Target, the Spaetzle domain-containing protein from Ixodoidea: MAFPVGPEPGYVRSAECCPSVTEAIQPLGGVSITGRILELYREPNATQRFYQTSCREQVKGRPCRYVRTKYESQSRCVQTYSYMYALVREFQSDGPWRLDYIRYRSGCSCQVRRSRGFPPVSLLGAGGGRP

Starting minibinder: NMIEILEKLFEELKKRFKGSSNEKHRKLIEKFERFIEFFKWMAENENSMIDDDEMYIEMSMIIKMLKKFLKKIKKQ

The predicted pose of the binder on its target:
Amino acid sequence: MAFPVGPEPGYVRSAECCPSVTEAIQPLGGVSITGRILELYREPNATQRFYQTSCREQVKGRPCRYVRTKYESQSRCVQTYSYMYALVREFQSDGPWRLDYIRYRSGCSCQVRRSRGFPPVSLLGAGGGRP
Amino acid sequence: NMIEILEKLFEELKKRFKGSSNEKHRKLIEKFERFIEFFKWMAENENSMIDDDEMYIEMSMIIKMLKKFLKKIKKQ
């Protein structure tokens, strides 16, 4: 495959329903599993690198790409989070450093609201009560 | 700009504790210095783990507290 012809349509092999960006960061602060602001430990010669994946701004909270038109308004790109251990302490605290969970942005997911549709024929076994 | 407001309030706080040898005053100054440095660094580095609304709430709370504290000191 030579470059004697200009770019051809279709060279883009994949497209994302919810485009995202992944960035390496070395943060000073974060949010605990309980929602509190935490300070992350940092030494001049020892830093912890996090890889954070965020929804691109133009899609965050908006309908997903590549969804059938009739379901488009029932879909949205949602920022997802996960947790990992880091050396932290309460923000504005003089207390000791400890290992605890810190929240990080872990991806951008297309979520489609499930509709019940018309009456299910025989799927009562799945329940209808609380999970 | 909330960082600008914090800096102004912090400078006023430093003036009130000028020359104080009180250990509580020194620790308070140090704590607010770290706080301001932290938020300035976060503003300069767009890859924060803290969402903007979370940061706004925290800064607003600190500003309120500092304003009330400075107002109380002025009355004395």
């Amino acid at each position: 495959m030579a470059f004697p012809v200009g770019p051809e349509p279709g060279y883009v092999r994949s497209a994302e329903c919810c485009p995202s960006v992944t960035e390496a960061i070395q943060p000073l602060g974060g949010v605990s599993i309980t929602g509190r602001i935490l300070e992350l430990y940092r030494e001049p010669n020892a830093t912890q690198r996090f890889y954070q994946t965020s929804c691109r701004e133009q899609v965050k909270g908006r309908p997903c790409r590549y969804v059938r038109t009739k379901y488009e308004s029932q879909s949205r790109c949602v920022q997802t989070y996960s947790y990992m251990y880091a050396l932290v302490r309460e923000f504005q605290s003089d207390g000791p450093w400890r290992l605890d969970y810190i929240r990080y942005r872990s991806g951008c997911s297309c979520q489609v609201r499930r509709s019940r549709g018309f009456p299910p024929v025989s799927l009562l076994g799945a329940g209808g009560g609380r999970p | 700009n909330m960082i600008e407001i914090l800096e102004k309030l912090f400078e006023e706080l430093k003036k009130r504790f000028k020359g104080s040898s009180n250990e509580k005053h020194r620790k308070l100054i140090e704590k607010f210095e770290r706080f301001i440095e932290f938020f300035k660094w976060m503003a300069e580095n767009e890859n924060s783990m803290i969402d903007d609304d979370e940061m706004y709430i925290e800064m607003s709370m600190i500003i309120k507290m500092l304003k009330k504290f400075l107002k109380k000191i002025k009355k004395q």

All structures and binding outcomes described here were computed, not measured in experiments.

## Design 1: W41F, D51E, E58L

Basically, W41F, D51E and E58L pushed predicted binding upward. The starting binder had no reliable placement on the target, but this one did. F41, in helix 2, packed against target L28 and R42, and L58, in helix 3, against target I37. In the loop between them, E51 formed salt bridges with target K60 and R105 and a hydrogen bond to Y81. Leucine plausibly suited nonpolar I37 better than glutamate had, though no mutation could be credited alone. This design became the template.

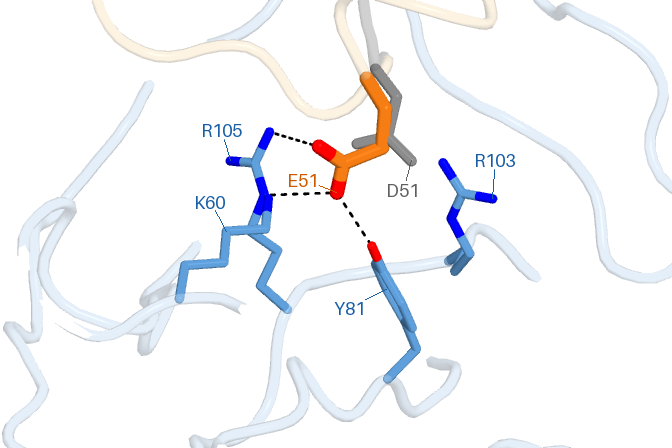
D51E, with the old side chain in gray, the new one in orange, and target K60, Y81, R103 and R105 in blue. The close-ups each come from a single predicted structure, whose polar contacts are dashed; the discussion ignores those that don't recur across predictions.

## Design 2: R34S

Following R34S, the binder was expected to hold the target far less tightly. Although near the like-charged target R89, R34 in helix 2 had made a salt bridge with D94 and leaned on Q92. Serine, short and neutral, probably could replace neither contact, and no dependable pose remained.

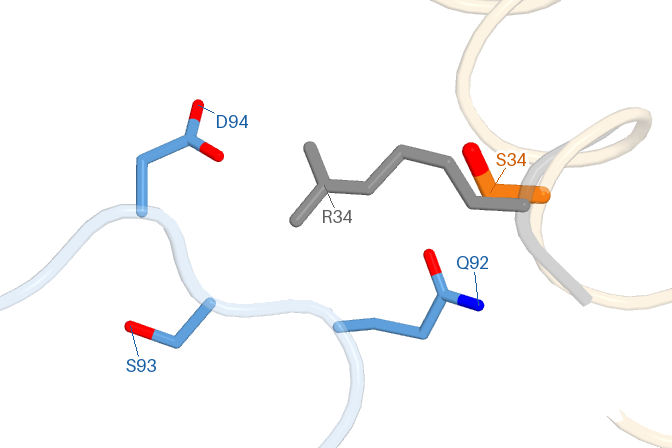
R34S beside target Q92, S93 and D94.

## Design 3: F38Y

When it came to F38Y, modelled binding got worse. F38 in helix 2 had rested against target L28, G29 and F91, whereas the variant's placement was uncertain. Tyrosine kept the ring, so its hydroxyl may have been too polar or bulky for this patch.

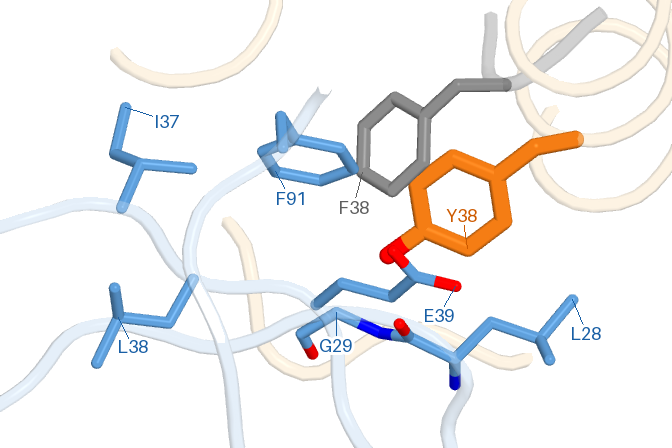
F38Y among target L28, G29, I37, E39 and F91.

## Design 4: F38Q, M49L, L58I

F38Q, M49L and L58I, compared with the template, were predicted to reduce affinity sharply. F38 and L58 had covered nonpolar surface, while loop residue M49 had nestled against target P27, F50, I102 and Y104. Trading the ring at 38 for a polar amide was a plausible cause, but with three mutations and no trustworthy pose, blame could not be assigned.

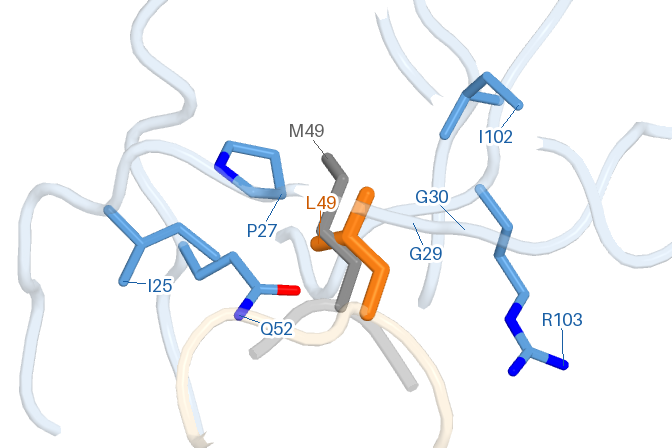
M49L near target I25, P27, Q52, I102 and R103.

## Design 5: F41Y, M49D, I50A

Together, F41Y, M49D and I50A drove predicted binding far downward, leaving no clear pose. I50 had lain across target G29, G30, V31 and I37, a surface that alanine was probably too small to cover. Aspartate brought a charge to the hydrophobic site M49 had filled, and tyrosine added a hydroxyl to the ring beside target L28. Any of these could have contributed.

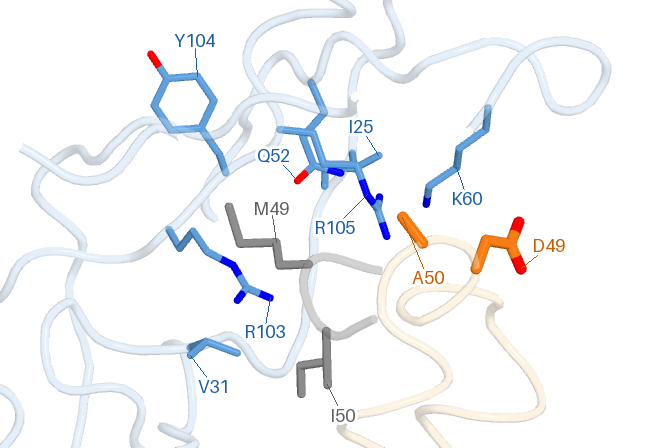
M49D and I50A laid onto the template's pose, with target I25, V31, Q52, R103 and Y104.

## Design 6: E51R

After E51R, the binder was expected to bind about as tightly as the template. The salt bridges to target K60 and R105 and the contacts with Y81 disappeared, and the arginine sat near positively charged target R103. Elsewhere, binder N47 replaced S48 in a backbone hydrogen bond with target Q52, and binder M49 reached target G30. These loop adjustments may have offset the losses. The template kept E51.

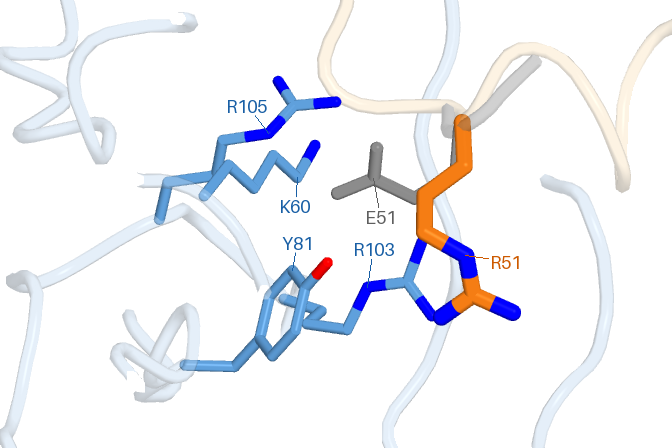
E51R near target K60, Y81, R103 and R105.

## Design 7: L58Q

As for L58Q, computed binding got worse, and the binder could no longer be placed with confidence. Glutamine was similar in size but polar, which suggested that the hydrophobic contact between L58 and target I37 had helped seat helix 3.

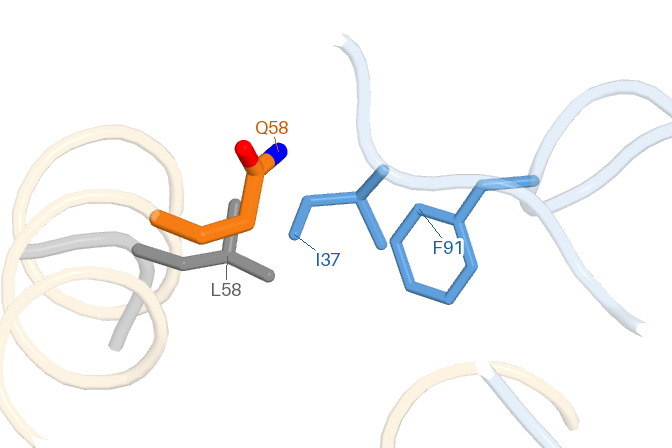
L58Q beside target I37 and F91.

## Design 8: F41L, M49N, E51D

F41L, M49N and E51D were predicted to leave affinity far below the template's. No reliable complex emerged. Asparagine probably matched the hydrophobic surroundings of M49 poorly, though its effect could not be separated from shortening the acid that had reached target K60 and R105, or removing the ring beside target L28.

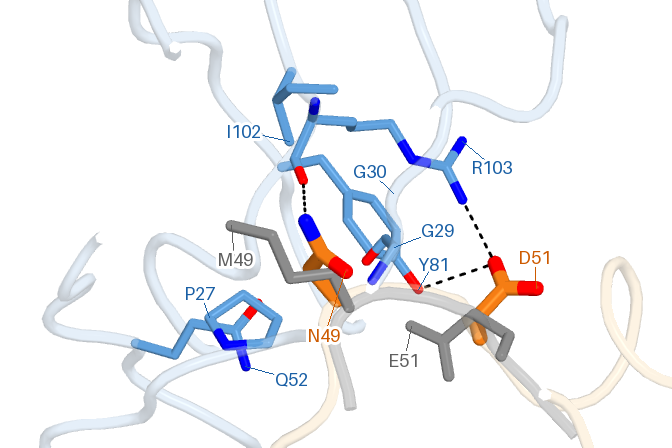
M49N and E51D with target P27, Q52, Y81, I102 and R103.

## Design 9: F38E

On its own, F38E pushed modelled binding steeply downward, and the pose became uncertain. A carboxylate replaced the ring that had met target L28, G29 and F91. Burying that charge was likely costly, and, as with F38Y, the site appeared to disfavor polar groups.

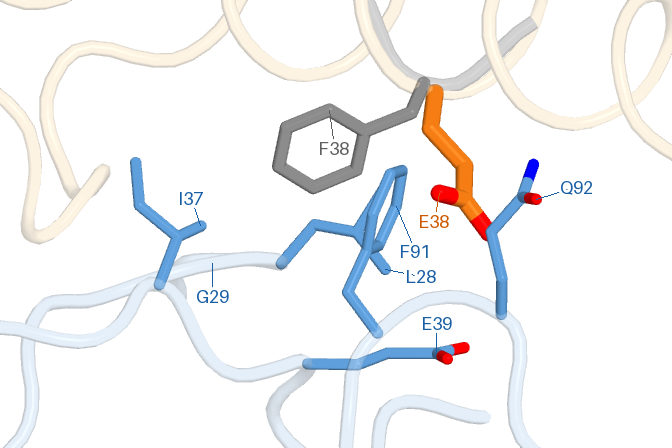
F38E overlaid on the template's pose, among target L28, G29, I37, E39 and F91.

## Design 10: F38R, N47Y, E51V

Following F38R, N47Y and E51V, the binder was predicted to bind much more weakly, with no settled placement. N47 had hydrogen-bonded to target E23 and touched I25, and tyrosine may not have fitted there. Valine could not keep the salt bridges of E51. Given the single mutations at 38, a charge there was a likely contributor.

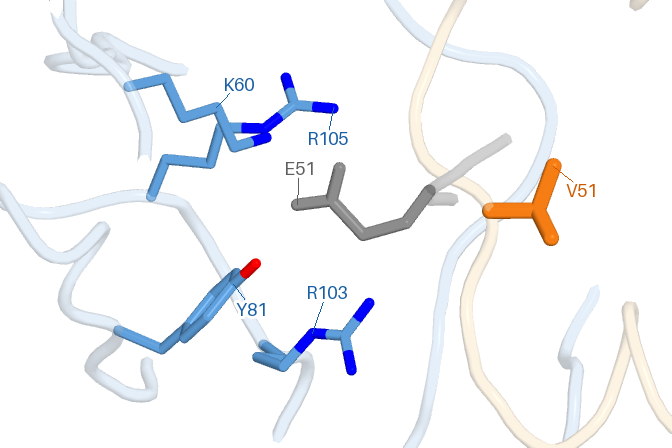
E51V superimposed on the template's pose, near target K60, Y81, R103 and R105.

## Design 11: K31Q, E54Q, L58K

When it came to K31Q, E54Q and L58K, predicted binding got much worse. K31 had only grazed target Q92, but E54 had formed a salt bridge with target R103, and L58 had covered target I37. Neutralizing that acid while charging a hydrophobic contact could explain why no convincing pose remained.

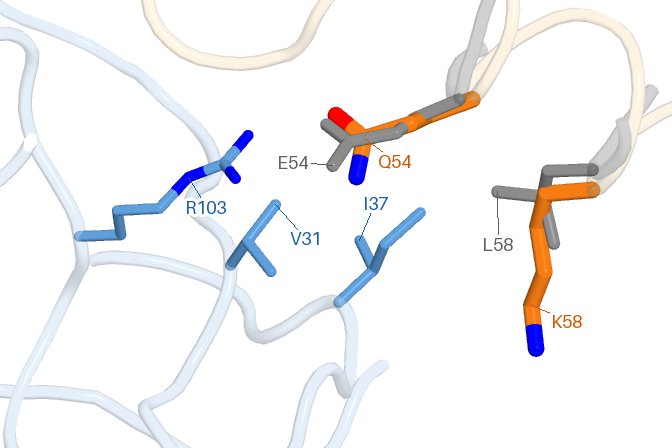
E54Q and L58K with target V31, I37 and R103.

## Design 12: K31L, S48A, E51K

Relative to the template, K31L, S48A and E51K were predicted to reduce affinity greatly, and the pose was unreliable. S48 had made backbone hydrogen bonds with target Q52 and R105, which alanine could in principle retain. Lysine at 51 may have been repelled by target K60 and R105, yet arginine had been tolerated, so the contacts did not fully explain the drop.

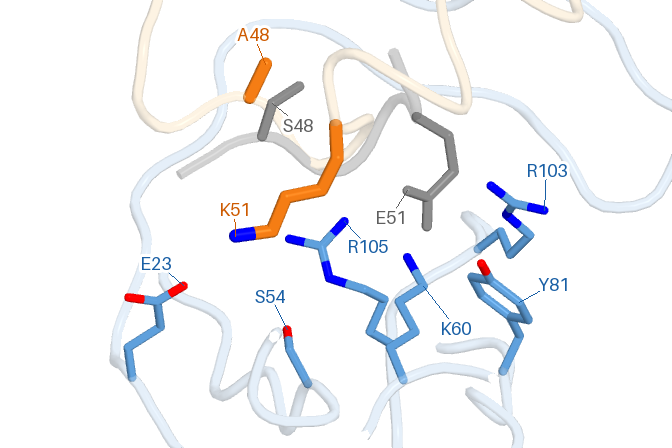
E51K and S48A near target E23, S54, K60, Y81 and R105.

## Design 13: K31R, N47R, E51K

Basically, K31R, N47R and E51K sent computed binding far downward. The loop lost the asparagine that had bonded to target E23 and the acid that had paired with K60 and R105. Two new positive charges near this basic patch may have been too many, but there was no firm pose to check this against.

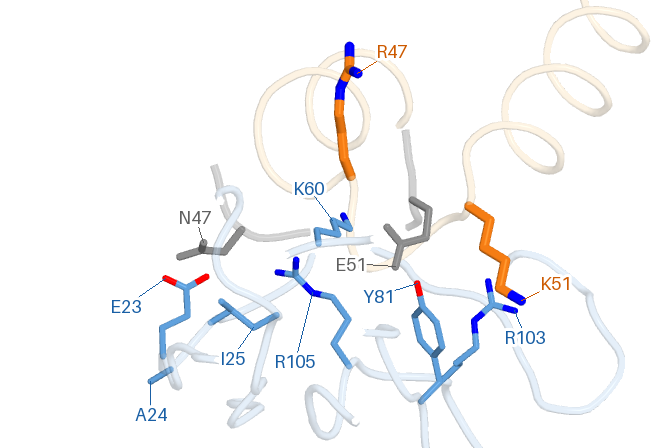
E51K and N47R with target E23, I25, K60, R103 and R105.

## Design 14: K31Q, R34L, I50M

With K31Q, R34L and I50M, the binder was expected to bind far less tightly, and it lacked a dependable placement. Like serine earlier, leucine at 34 could not pair with target D94. Methionine may also have fitted target V31 and I37 less well than the branched I50.

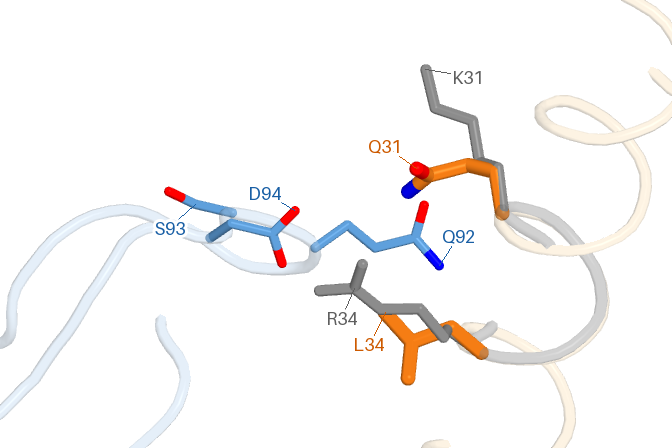
R34L and K31Q laid onto the template's pose, beside target Q92, S93 and D94.

## Design 15: K31E, R34E, F38M

In the case of K31E, R34E and F38M, modelled binding got far worse, with no clear pose. Reversing the charge at 34 probably turned attraction to target D94 into repulsion. The second acid at 31, and the loss of the ring against target F91, may have added to the cost.

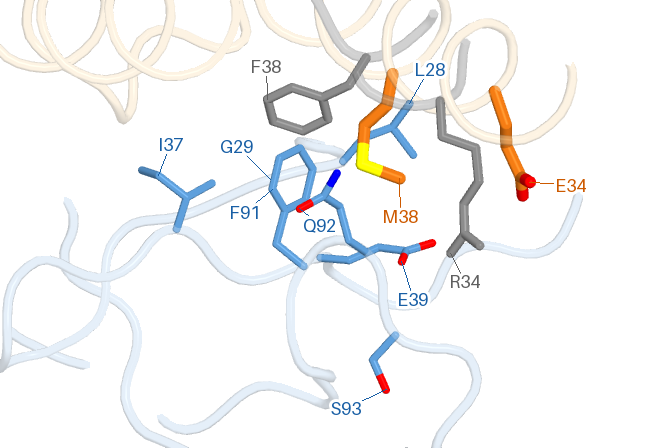
F38M and R34E among target L28, E39, F91, Q92 and S93.

## Design 16: F41L

F41L, compared with the template, was predicted to roughly preserve affinity. Phenylalanine had packed against target L28 and R42, whereas leucine only brushed L28. The ring therefore seemed dispensable, which pointed toward the loop mutations as the trouble in design 8. The template kept F41.

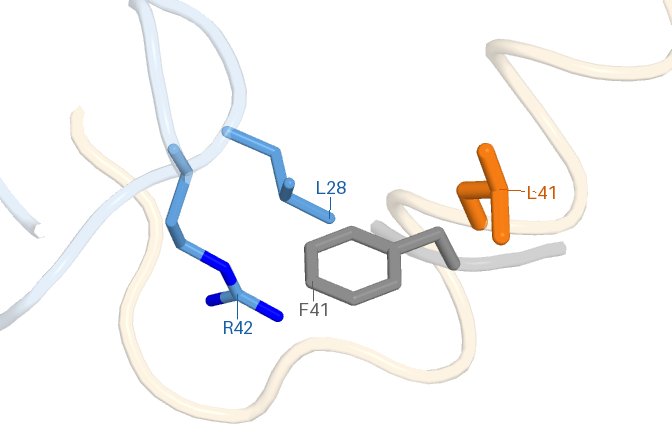
F41L beside target L28 and R42.

## Design 17: M42N

M42N pushed predicted binding upward. M42 in helix 2 had made only glancing contact with target L28 and G29, and asparagine made no lasting contact at all, so the contacts did not explain the gain. M42N was carried into the template.

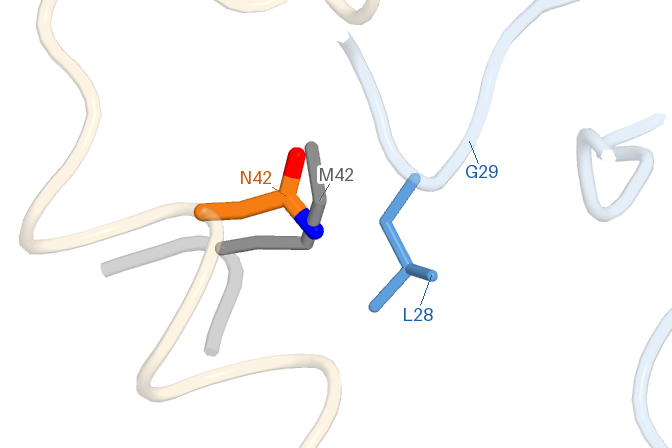
M42N near target L28 and G29.

## Design 18: M49F

Following M49F, the binder was expected to bind about as tightly as the new template. Phenylalanine kept the partners of methionine and added target I25, G30, L40 and Q52. However, binder S48 lost its backbone hydrogen bond with target R105, and binder E51 its salt bridge with target K60, perhaps cancelling the broader packing. M49F was not kept.

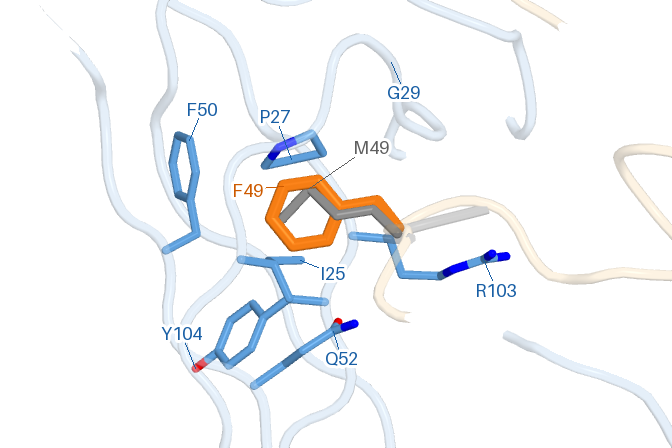
M49F among target I25, P27, F50, Q52 and Y104.

## Design 19: K24A, M49L, M59Q

When it came to K24A, M49L and M59Q, predicted binding got much better. Like methionine, L49 touched target P27, F50 and Y104 and made a backbone hydrogen bond with R103. It gave up target I102, but gained I25, Q52 and a backbone-to-backbone hydrogen bond with G29. Binder F38 also reached target I37 and E39, and binder N42 bonded to the backbone of target G29. Backbone hydrogen bonds from binder K31 to target Q92, and from binder S48 to target Q52 and R105, were lost.

Positions 24 and 59 had no steady target contact before or after, so leucine may have reseated the loop, although indirect effects of the other two could not be excluded. M49L had also appeared in design 4, with different companions and before M42N. All three mutations were kept.

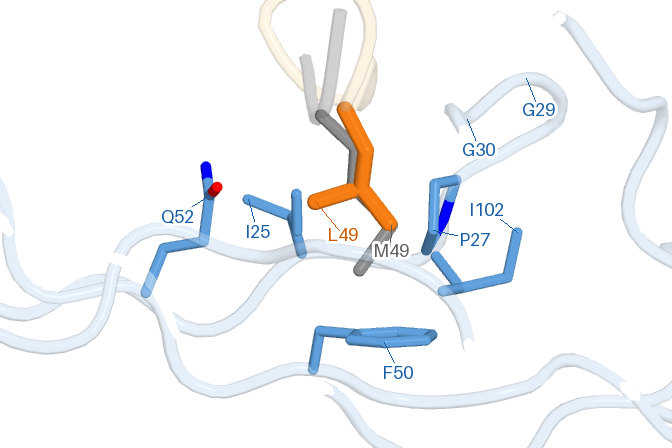
M49L with target I25, P27, G29, F50, Q52 and I102.

## The resulting binder

Design 19 was the best overall, with a confidently modelled interface and far better predicted binding than the start. It carried K24A, W41F, M42N, M49L, D51E, E58L and M59Q.

Final sequence: NMIEILEKLFEELKKRFKGSSNEAHRKLIEKFERFIEFFKFNAENENSLIEDDEMYILQSMIIKMLKKFLKKIKKQ

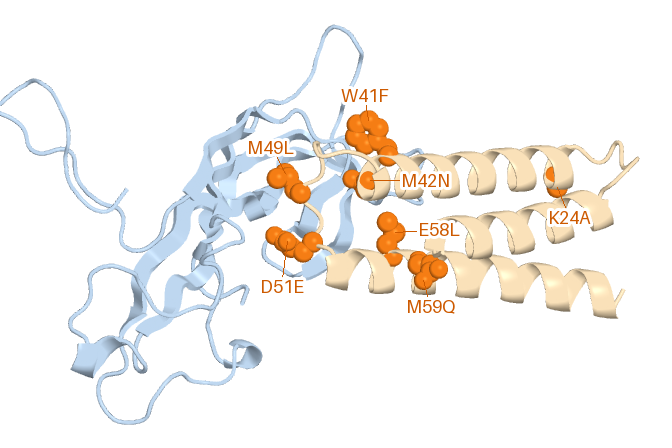
The whole final complex, with the target in pale blue, the binder in pale orange and side chains that differ from the start as orange spheres.

## What the predictions favored

The predictions favored a hydrophobic center built from two helices and their connecting loop. Binder F38 and L58 both met target I37 and F91, supported by binder I57 on the former and F35, M61, I62 and M65 on the latter. Phenylalanine at 38 and leucine at 58 each outperformed every polar replacement tried alone. In the loop, position 49 suited a sizeable nonpolar side chain against target P27, F50 and Y104, with leucine in the best design, while binder I50 covered target G29 and G30.

Around this center, the favored design had polar partners. Binder R34 paired with a target acid, first D94 and finally E39, and binder N42 and N47 bonded to the target's backbone. Binder E51, D53 and E54 faced the basic patch of target R103, R105 and R130, although 51 also tolerated arginine, just as 41 tolerated leucine.

The predictions argued most directly against polar groups at 38 or 58 and against giving up R34. Polar residues at 49, replacements for I50, neutralizing E54 and lysine at 51 also looked unfavorable, but appeared only alongside other mutations.